Mutating a minibinder against a PTS EIIA domain

The target is a PTS EIIA type-2 domain-containing protein from Bacillales.

Target sequence: MEVRDVIDREAIQLDISVQSREDVLQRMAGQLEASGVLKDKEAYLEAVRAREEQGTTAIGFDVAIPHGKSEGVARSAVAFARLPESIDWSGSGDEARLIFLIAVPKEQAGNEHLQILAALSRKLMHEDFREKLSSAGSPEEVLQALDA

Starting binder sequence: RDRDRDRDRLSSATVYVRDDDDEYYRRDVDDEDDLDDPRELLRAVAREFADNSGEDYSFEVFLFERDDDGNVAYMLILQRATGRLYEFELYYN

A model of the two together, with the target as the first chain:
Amino acid sequence: MEVRDVIDREAIQLDISVQSREDVLQRMAGQLEASGVLKDKEAYLEAVRAREEQGTTAIGFDVAIPHGKSEGVARSAVAFARLPESIDWSGSGDEARLIFLIAVPKEQAGNEHLQILAALSRKLMHEDFREKLSSAGSPEEVLQALDA
Amino acid sequence: RDRDRDRDRLSSATVYVRDDDDEYYRRDVDDEDDLDDPRELLRAVAREFADNSGEDYSFEVFLFERDDDGNVAYMLILQRATGRLYEFELYYN
């Protein structure tokens, strides 16, 4: 499983101006809906919020990986957003600026959501990967970092 | 003997641990450890690290996910004393 196989150029948004986690989720899910990934955006966002309630997806290093498994998802996909400055992702001081949103259909065979999560986390553990995301000048540069 | 209500608690898991230097460690955990609780799983593995590195460190679960069977299948762990991240992948027998 490669993250590059489930992220479209259109789902990469650099330096978006937002004020809250909810704003970030609405902007990123809006793009997934526009690309046909979500057939019911609000059902999907409800699943993302419910997952966040179980424990924050802010993993440190200014990164968050919100995700949800929902009947409102038509196909597996990942979106990426970079914020101009960090926001409080957890409400408890866990900050994030680099956001990967993961959408998976509820009846997905096997554990595809875990495969995507693990593949992404392995890349995110490396500082040079995170620096490439922070300094990327275009969606193409983000895609190139994912290919490495 | 059929113990349907306790079957998952009698299983074992192999834990693969990867640190941020891409070094891999393998551990087996069994039903004497609480396989349903991410913190107890972490404590089971961390006891070996504590024995080797002394008493002046701690580990923190940053993220966990369960598989479709409800078992903990993935954890992302911070070791506070070193700032290192560890990836735990769990495979049940």

All structures and changes in binding described here are computed predictions, unconfirmed by measurement.

Round 1 gives the binder glutamate in place of Arg18 and valine in place of Arg66. This variant is predicted to bind less avidly than the reference, the best design so far, which here is the starting binder. Arg18 sits near the target's like-charged Arg122, so an acid looks attractive, and Arg66 only grazes the target's His113. Yet the variant has no reliable pose, and the contacts leave the loss unexplained.

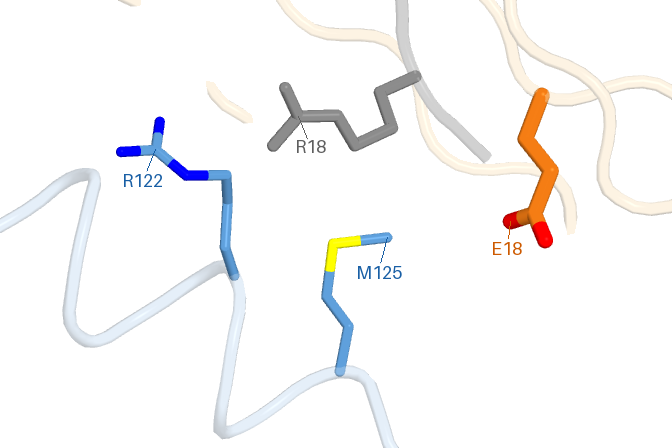
Glutamate in place of Arg18, overlaid on the reference pose near target Arg122 and Met125, with the old side chain gray, the new one orange and target residues blue. Each close-up shows one of several predicted models, with close polar atoms joined by dashes; only those that persist from model to model count as bonds in the text.

Round 2 tries glutamate in place of Asn52 and phenylalanine in place of Glu89. Predicted affinity turns out higher, and both mutations are kept. Neither position holds a steady target contact before or after, but the pose shifts. The binder's Asp20 forms a salt bridge with target Arg122, while Arg18 leaves that charge's vicinity. Binder Phe62 and Leu76 also settle against target Met125 and Ala118, respectively, so the benefit appears indirect.

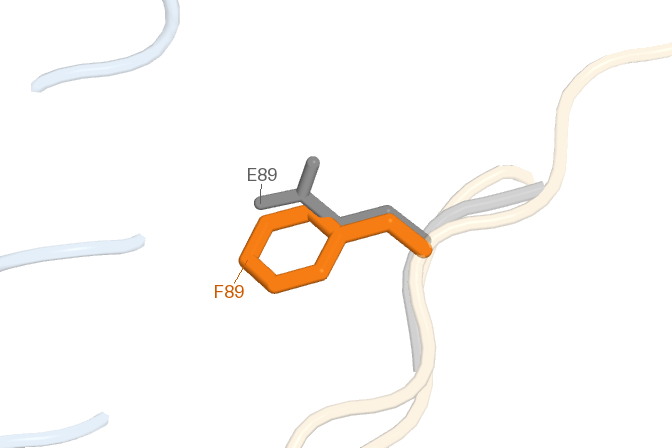
Phenylalanine in place of Glu89, with the old binder overlaid on the new pose and no target residue close enough to draw.

In round 3, with proline in place of Leu63 and aspartate in place of Glu65, predicted binding declines sharply. In the binder's third strand, Leu63 rests against target Ile59 and Leu117, while Glu65 makes a salt bridge to target Arg51 and a hydrogen bond to His67. No dependable pose emerges for the variant. Proline may distort the strand, and the shorter aspartate may not reach its partners.

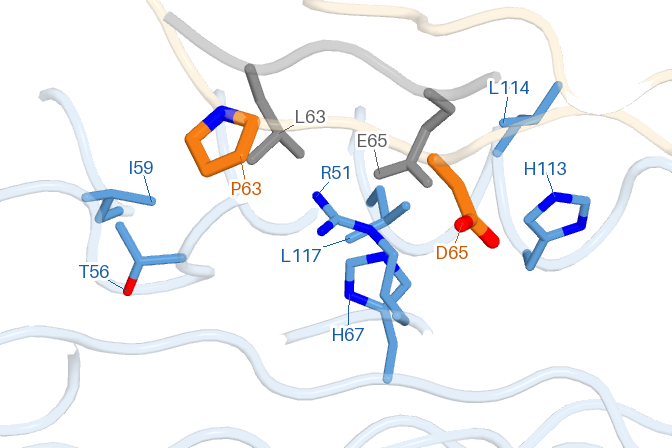
Proline in place of Leu63 and aspartate in place of Glu65, near target Arg51, Ile59, His67 and Leu117.

Round 4 puts glutamate in place of Asp19 and glycine in place of Leu85. The variant is expected to bind far less avidly than the reference, and its pose is uncertain. Asp19 only brushes target Arg122, whereas Leu85, in the fifth strand, lies against target Ser121, Arg122 and Met125. Glycine removes that side chain and may loosen the strand, though its effect is not isolated.

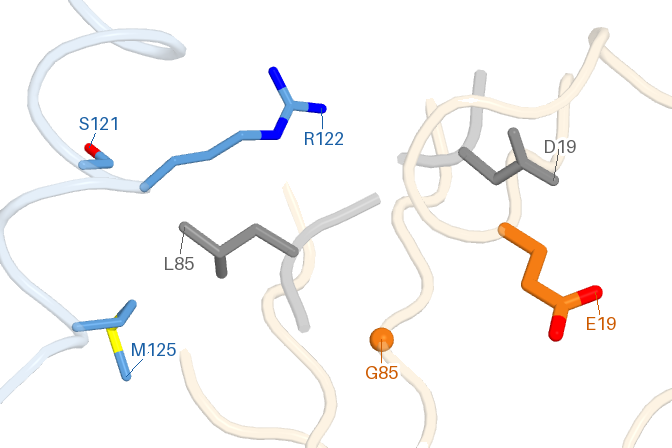
Glycine in place of Leu85 and glutamate in place of Asp19, overlaid on the reference pose near target Ser121, Arg122 and Met125.

Round 5 brings leucine in place of Phe62, threonine in place of Glu65, valine in place of Gly70 and glutamate in place of Val72. Computed affinity turns out higher, making this the reference. Thr65 gives up the salt bridge but hydrogen bonds to target Arg51 and His67 and nestles against Leu114 and Leu117. Its hydroxyl and methyl groups seem suited to this partly polar, partly greasy patch.

The binder's Glu72 gains a hydrogen bond to target Asn111, Val70 skims that same target loop, and Leu62 keeps the contact with target Ile59. The pose also shifts, with binder Asp22 replacing Asp20 as the partner of target Arg122 and Arg18 returning beside it. No single mutation can claim the gain.

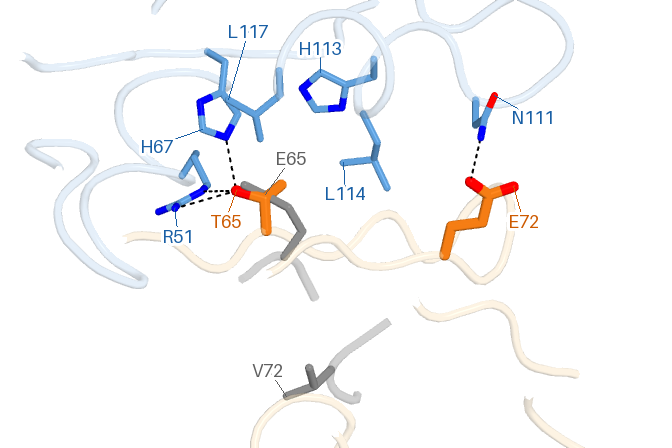
Threonine in place of Glu65 and glutamate in place of Val72, near target Arg51, His67, Asn111, Leu114 and Leu117.

When round 6 introduces glutamine in place of Leu63 and asparagine in place of Asp69, modelled binding declines steeply, leaving no convincing pose. Leu63 fits against target Thr57, Ile59 and Leu117, and Asp69 reaches from a loop to pair with target Lys69 and Lys106. Losing both a hydrophobic side chain and a negative charge plausibly accounts for the drop.

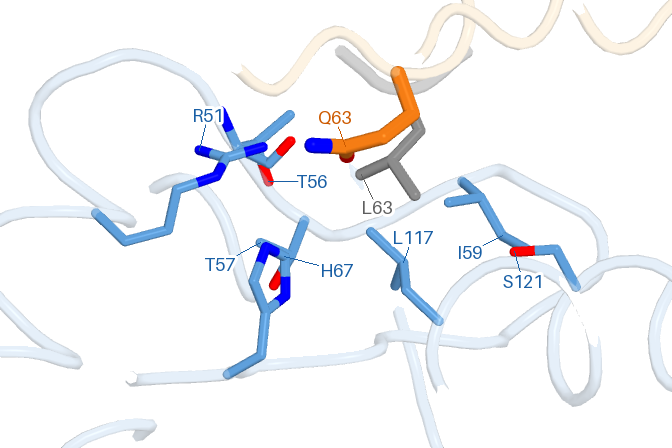
Glutamine in place of Leu63, overlaid on the reference pose near target Thr57, Ile59 and Leu117.

Round 7's variant, with serine in place of Asp67, is predicted to bind less avidly than the reference. Serine still touches target Leu114 and adds a hydrogen bond to the backbone of Gly110. However, the salt bridge to target Lys69 disappears, as does the one between binder Asp69 and target Lys106. Charge pairing seems worth more here than the new bond.

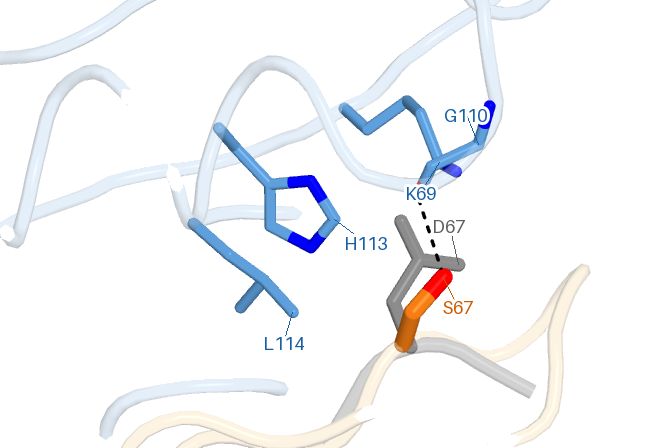
Serine in place of Asp67, near target Lys69, Gly110, His113 and Leu114.

Round 8 tests methionine in place of Leu62, and predicted affinity turns out lower. Leucine sits against target Ile59, while methionine only skims Ala58, Ile59 and Gly60. The flexible, unbranched side chain may seat less snugly on this loop.

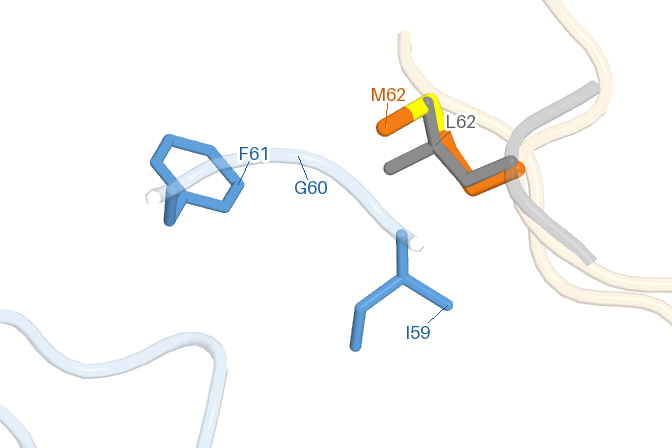
Methionine in place of Leu62, near target Ile59, Gly60 and Phe61.

With isoleucine in place of Glu72 in round 9, computed binding declines. From the fourth strand, isoleucine touches target Asn111 and Leu114 but cannot keep glutamate's hydrogen bond to Asn111. Binder Leu62, Thr65 and Tyr74 also lose some packing, which the added hydrophobic contact apparently fails to repay.

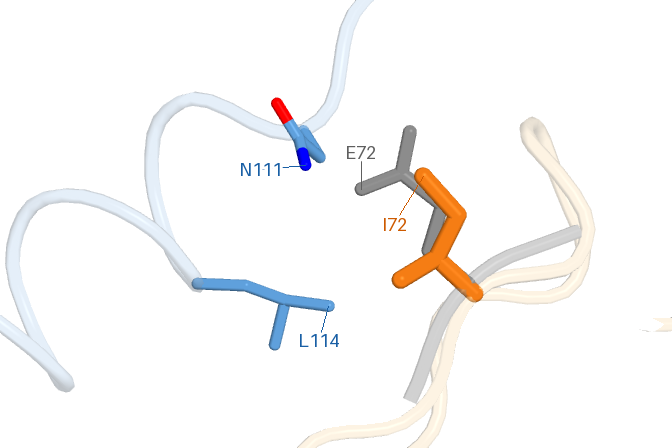
Isoleucine in place of Glu72, near target Asn111 and Leu114.

Round 10's variant has threonine in place of Leu63 and is expected to bind less avidly than the reference. Leucine's contacts with target Thr57, Ile59 and Leu117 dwindle to a light touch on Ile59. Threonine is probably too short and polar for this spot.

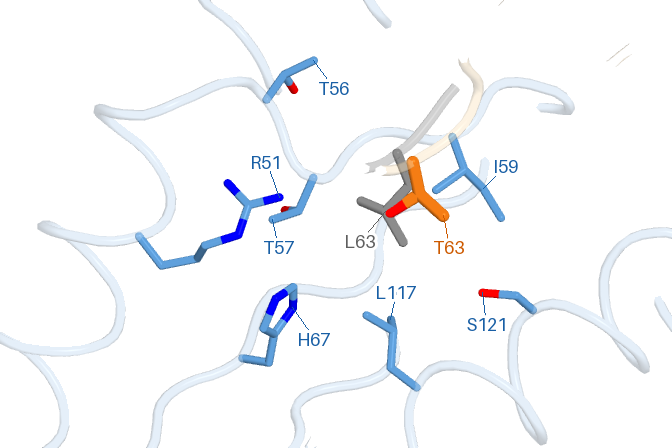
Threonine in place of Leu63, near target Thr57, Ile59 and Leu117.

Round 11 sets phenylalanine in place of Leu62 and tyrosine in place of Phe64. Predicted affinity turns out much lower. Position 62 still meets target Ile59, and position 64 keeps its backbone hydrogen bond to target Arg51. Elsewhere, binder Arg18 and Tyr74 lose their packing against target Arg122 and Ser121, respectively. These modest changes do not explain so large a fall.

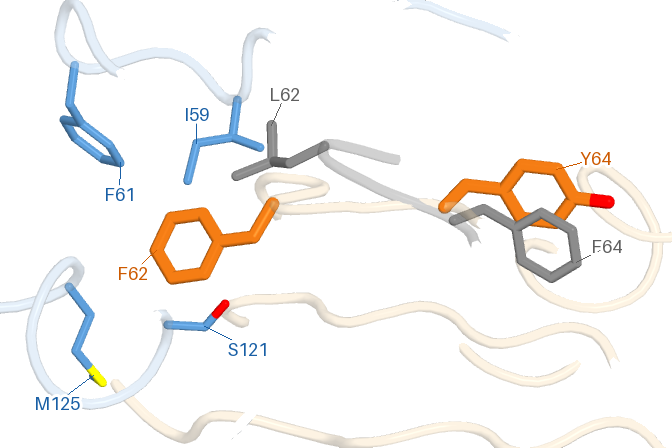
Phenylalanine in place of Leu62 and tyrosine in place of Phe64, near target Ile59, Phe61, Ser121 and Met125.

When round 12 introduces histidine in place of Arg18 and tryptophan in place of Leu62, modelled binding declines. Tryptophan reaches target Phe61 as well as Ile59, but histidine makes no lasting contact. The pose shifts, separating binder Asp22, Tyr74 and Leu76 from target Arg122, Ser121 and Met125, respectively. Either the bulky ring or the missing arginine could be responsible.

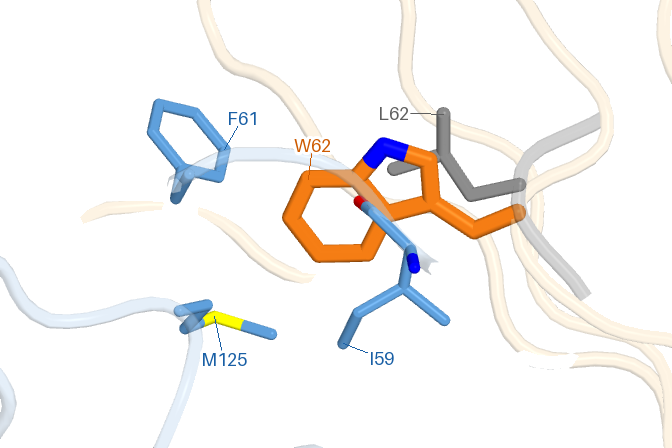
Tryptophan in place of Leu62, near target Ile59, Phe61 and Met125.

Round 13's variant, with serine in place of Tyr74, is predicted to bind far less avidly than the reference. This fourth-strand tyrosine covers Leu117, Ala118 and Ser121 on a target helix. Serine is presumably too small to span that surface, and no trustworthy pose is found.

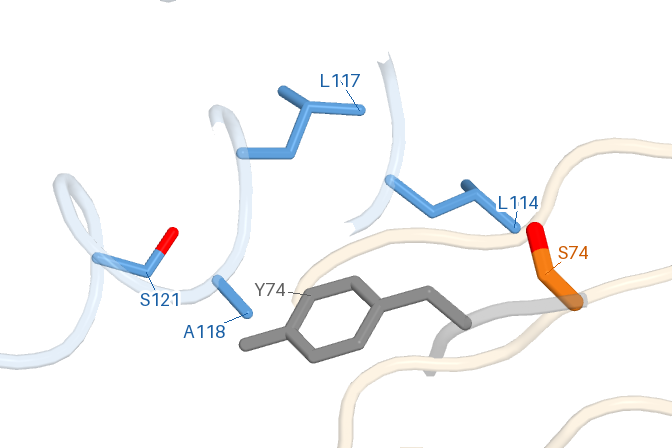
Serine in place of Tyr74, near target Leu114, Leu117, Ala118 and Ser121.

Round 14 puts serine in place of Leu85. Computed affinity turns out higher, and the mutation joins the reference. Leucine by now touches only target Met125, and serine keeps that contact, while binder Leu62 moves from target Ile59 onto Met125. A smaller side chain may make room for that move. Glycine fares poorly here in round 4, but it is more flexible and comes with another mutation in an earlier design.

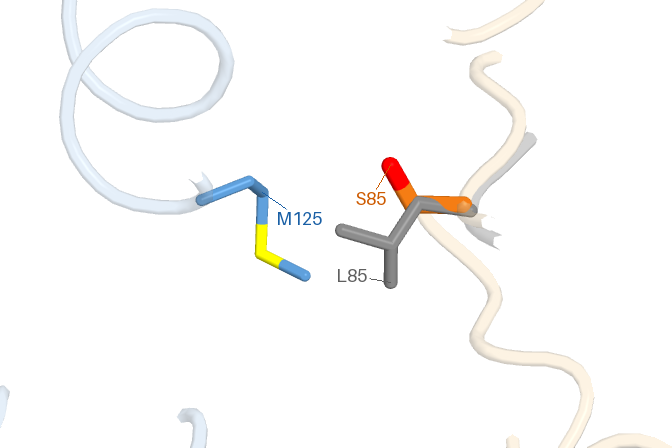
Serine in place of Leu85, near target Met125.

Round 15 introduces glutamate in place of Asp22, glutamine in place of both Leu62 and Leu76, and alanine in place of Leu63. Predicted binding declines sharply, with no reliable pose. Asp22 now only grazes target Arg122, but Leu62 and Leu76 lean on target Met125, and Leu63 on Thr57, Ile59 and Leu117. Stripping out these leucines together is the likeliest cause.

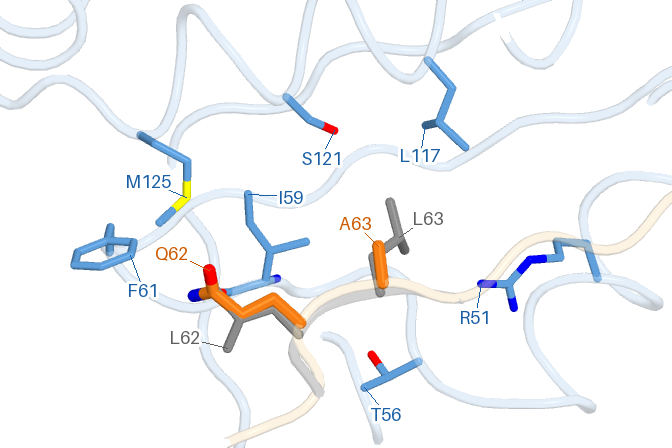
Alanine in place of Leu63 and glutamine in place of Leu62, overlaid on the reference pose near target Ile59, Leu117 and Met125.

The best design is that of round 14, which also carries the mutations from rounds 2 and 5. It is predicted to bind far better than the starting binder, with a confidently modelled interface.

Final binder sequence: RDRDRDRDRLSSATVYVRDDDDEYYRRDVDDEDDLDDPRELLRAVAREFADESGEDYSFEVLLFTRDDDVNEAYMLILQRATGRSYEFFLYYN

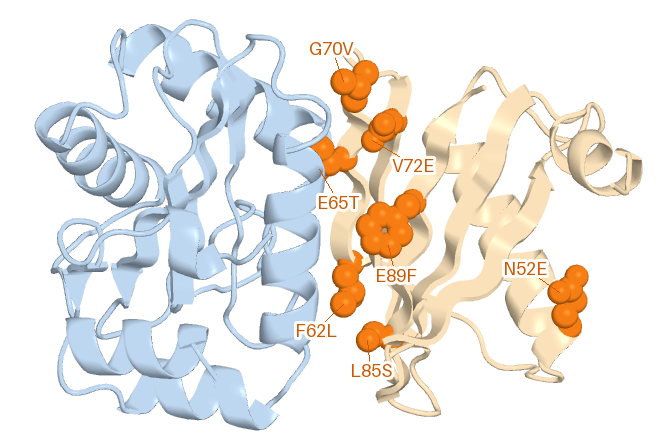
The final complex, with the target pale blue, the binder pale orange and side chains that differ from the start as orange spheres.

Against this target, the predictions favor a hydrophobic center, with binder Leu63 against target Ile59 and Leu117, and binder Tyr74 across the helix bearing Ala118. Around target Met125, they favor leucines at binder positions 62 and 76 beside a small serine at 85. Polar partners complete the interface: binder Thr65 for target Arg51 and His67, aspartates at 67 and 69 for the target's lysines, and glutamate at 72 for target Asn111.

The predictions argue against shrinking binder positions 63 or 74, removing those acids, or placing methionine at 62. Aromatic rings at 62, and proline or glycine in the contacting strands, also look unfavorable, although that evidence comes only from combined mutations.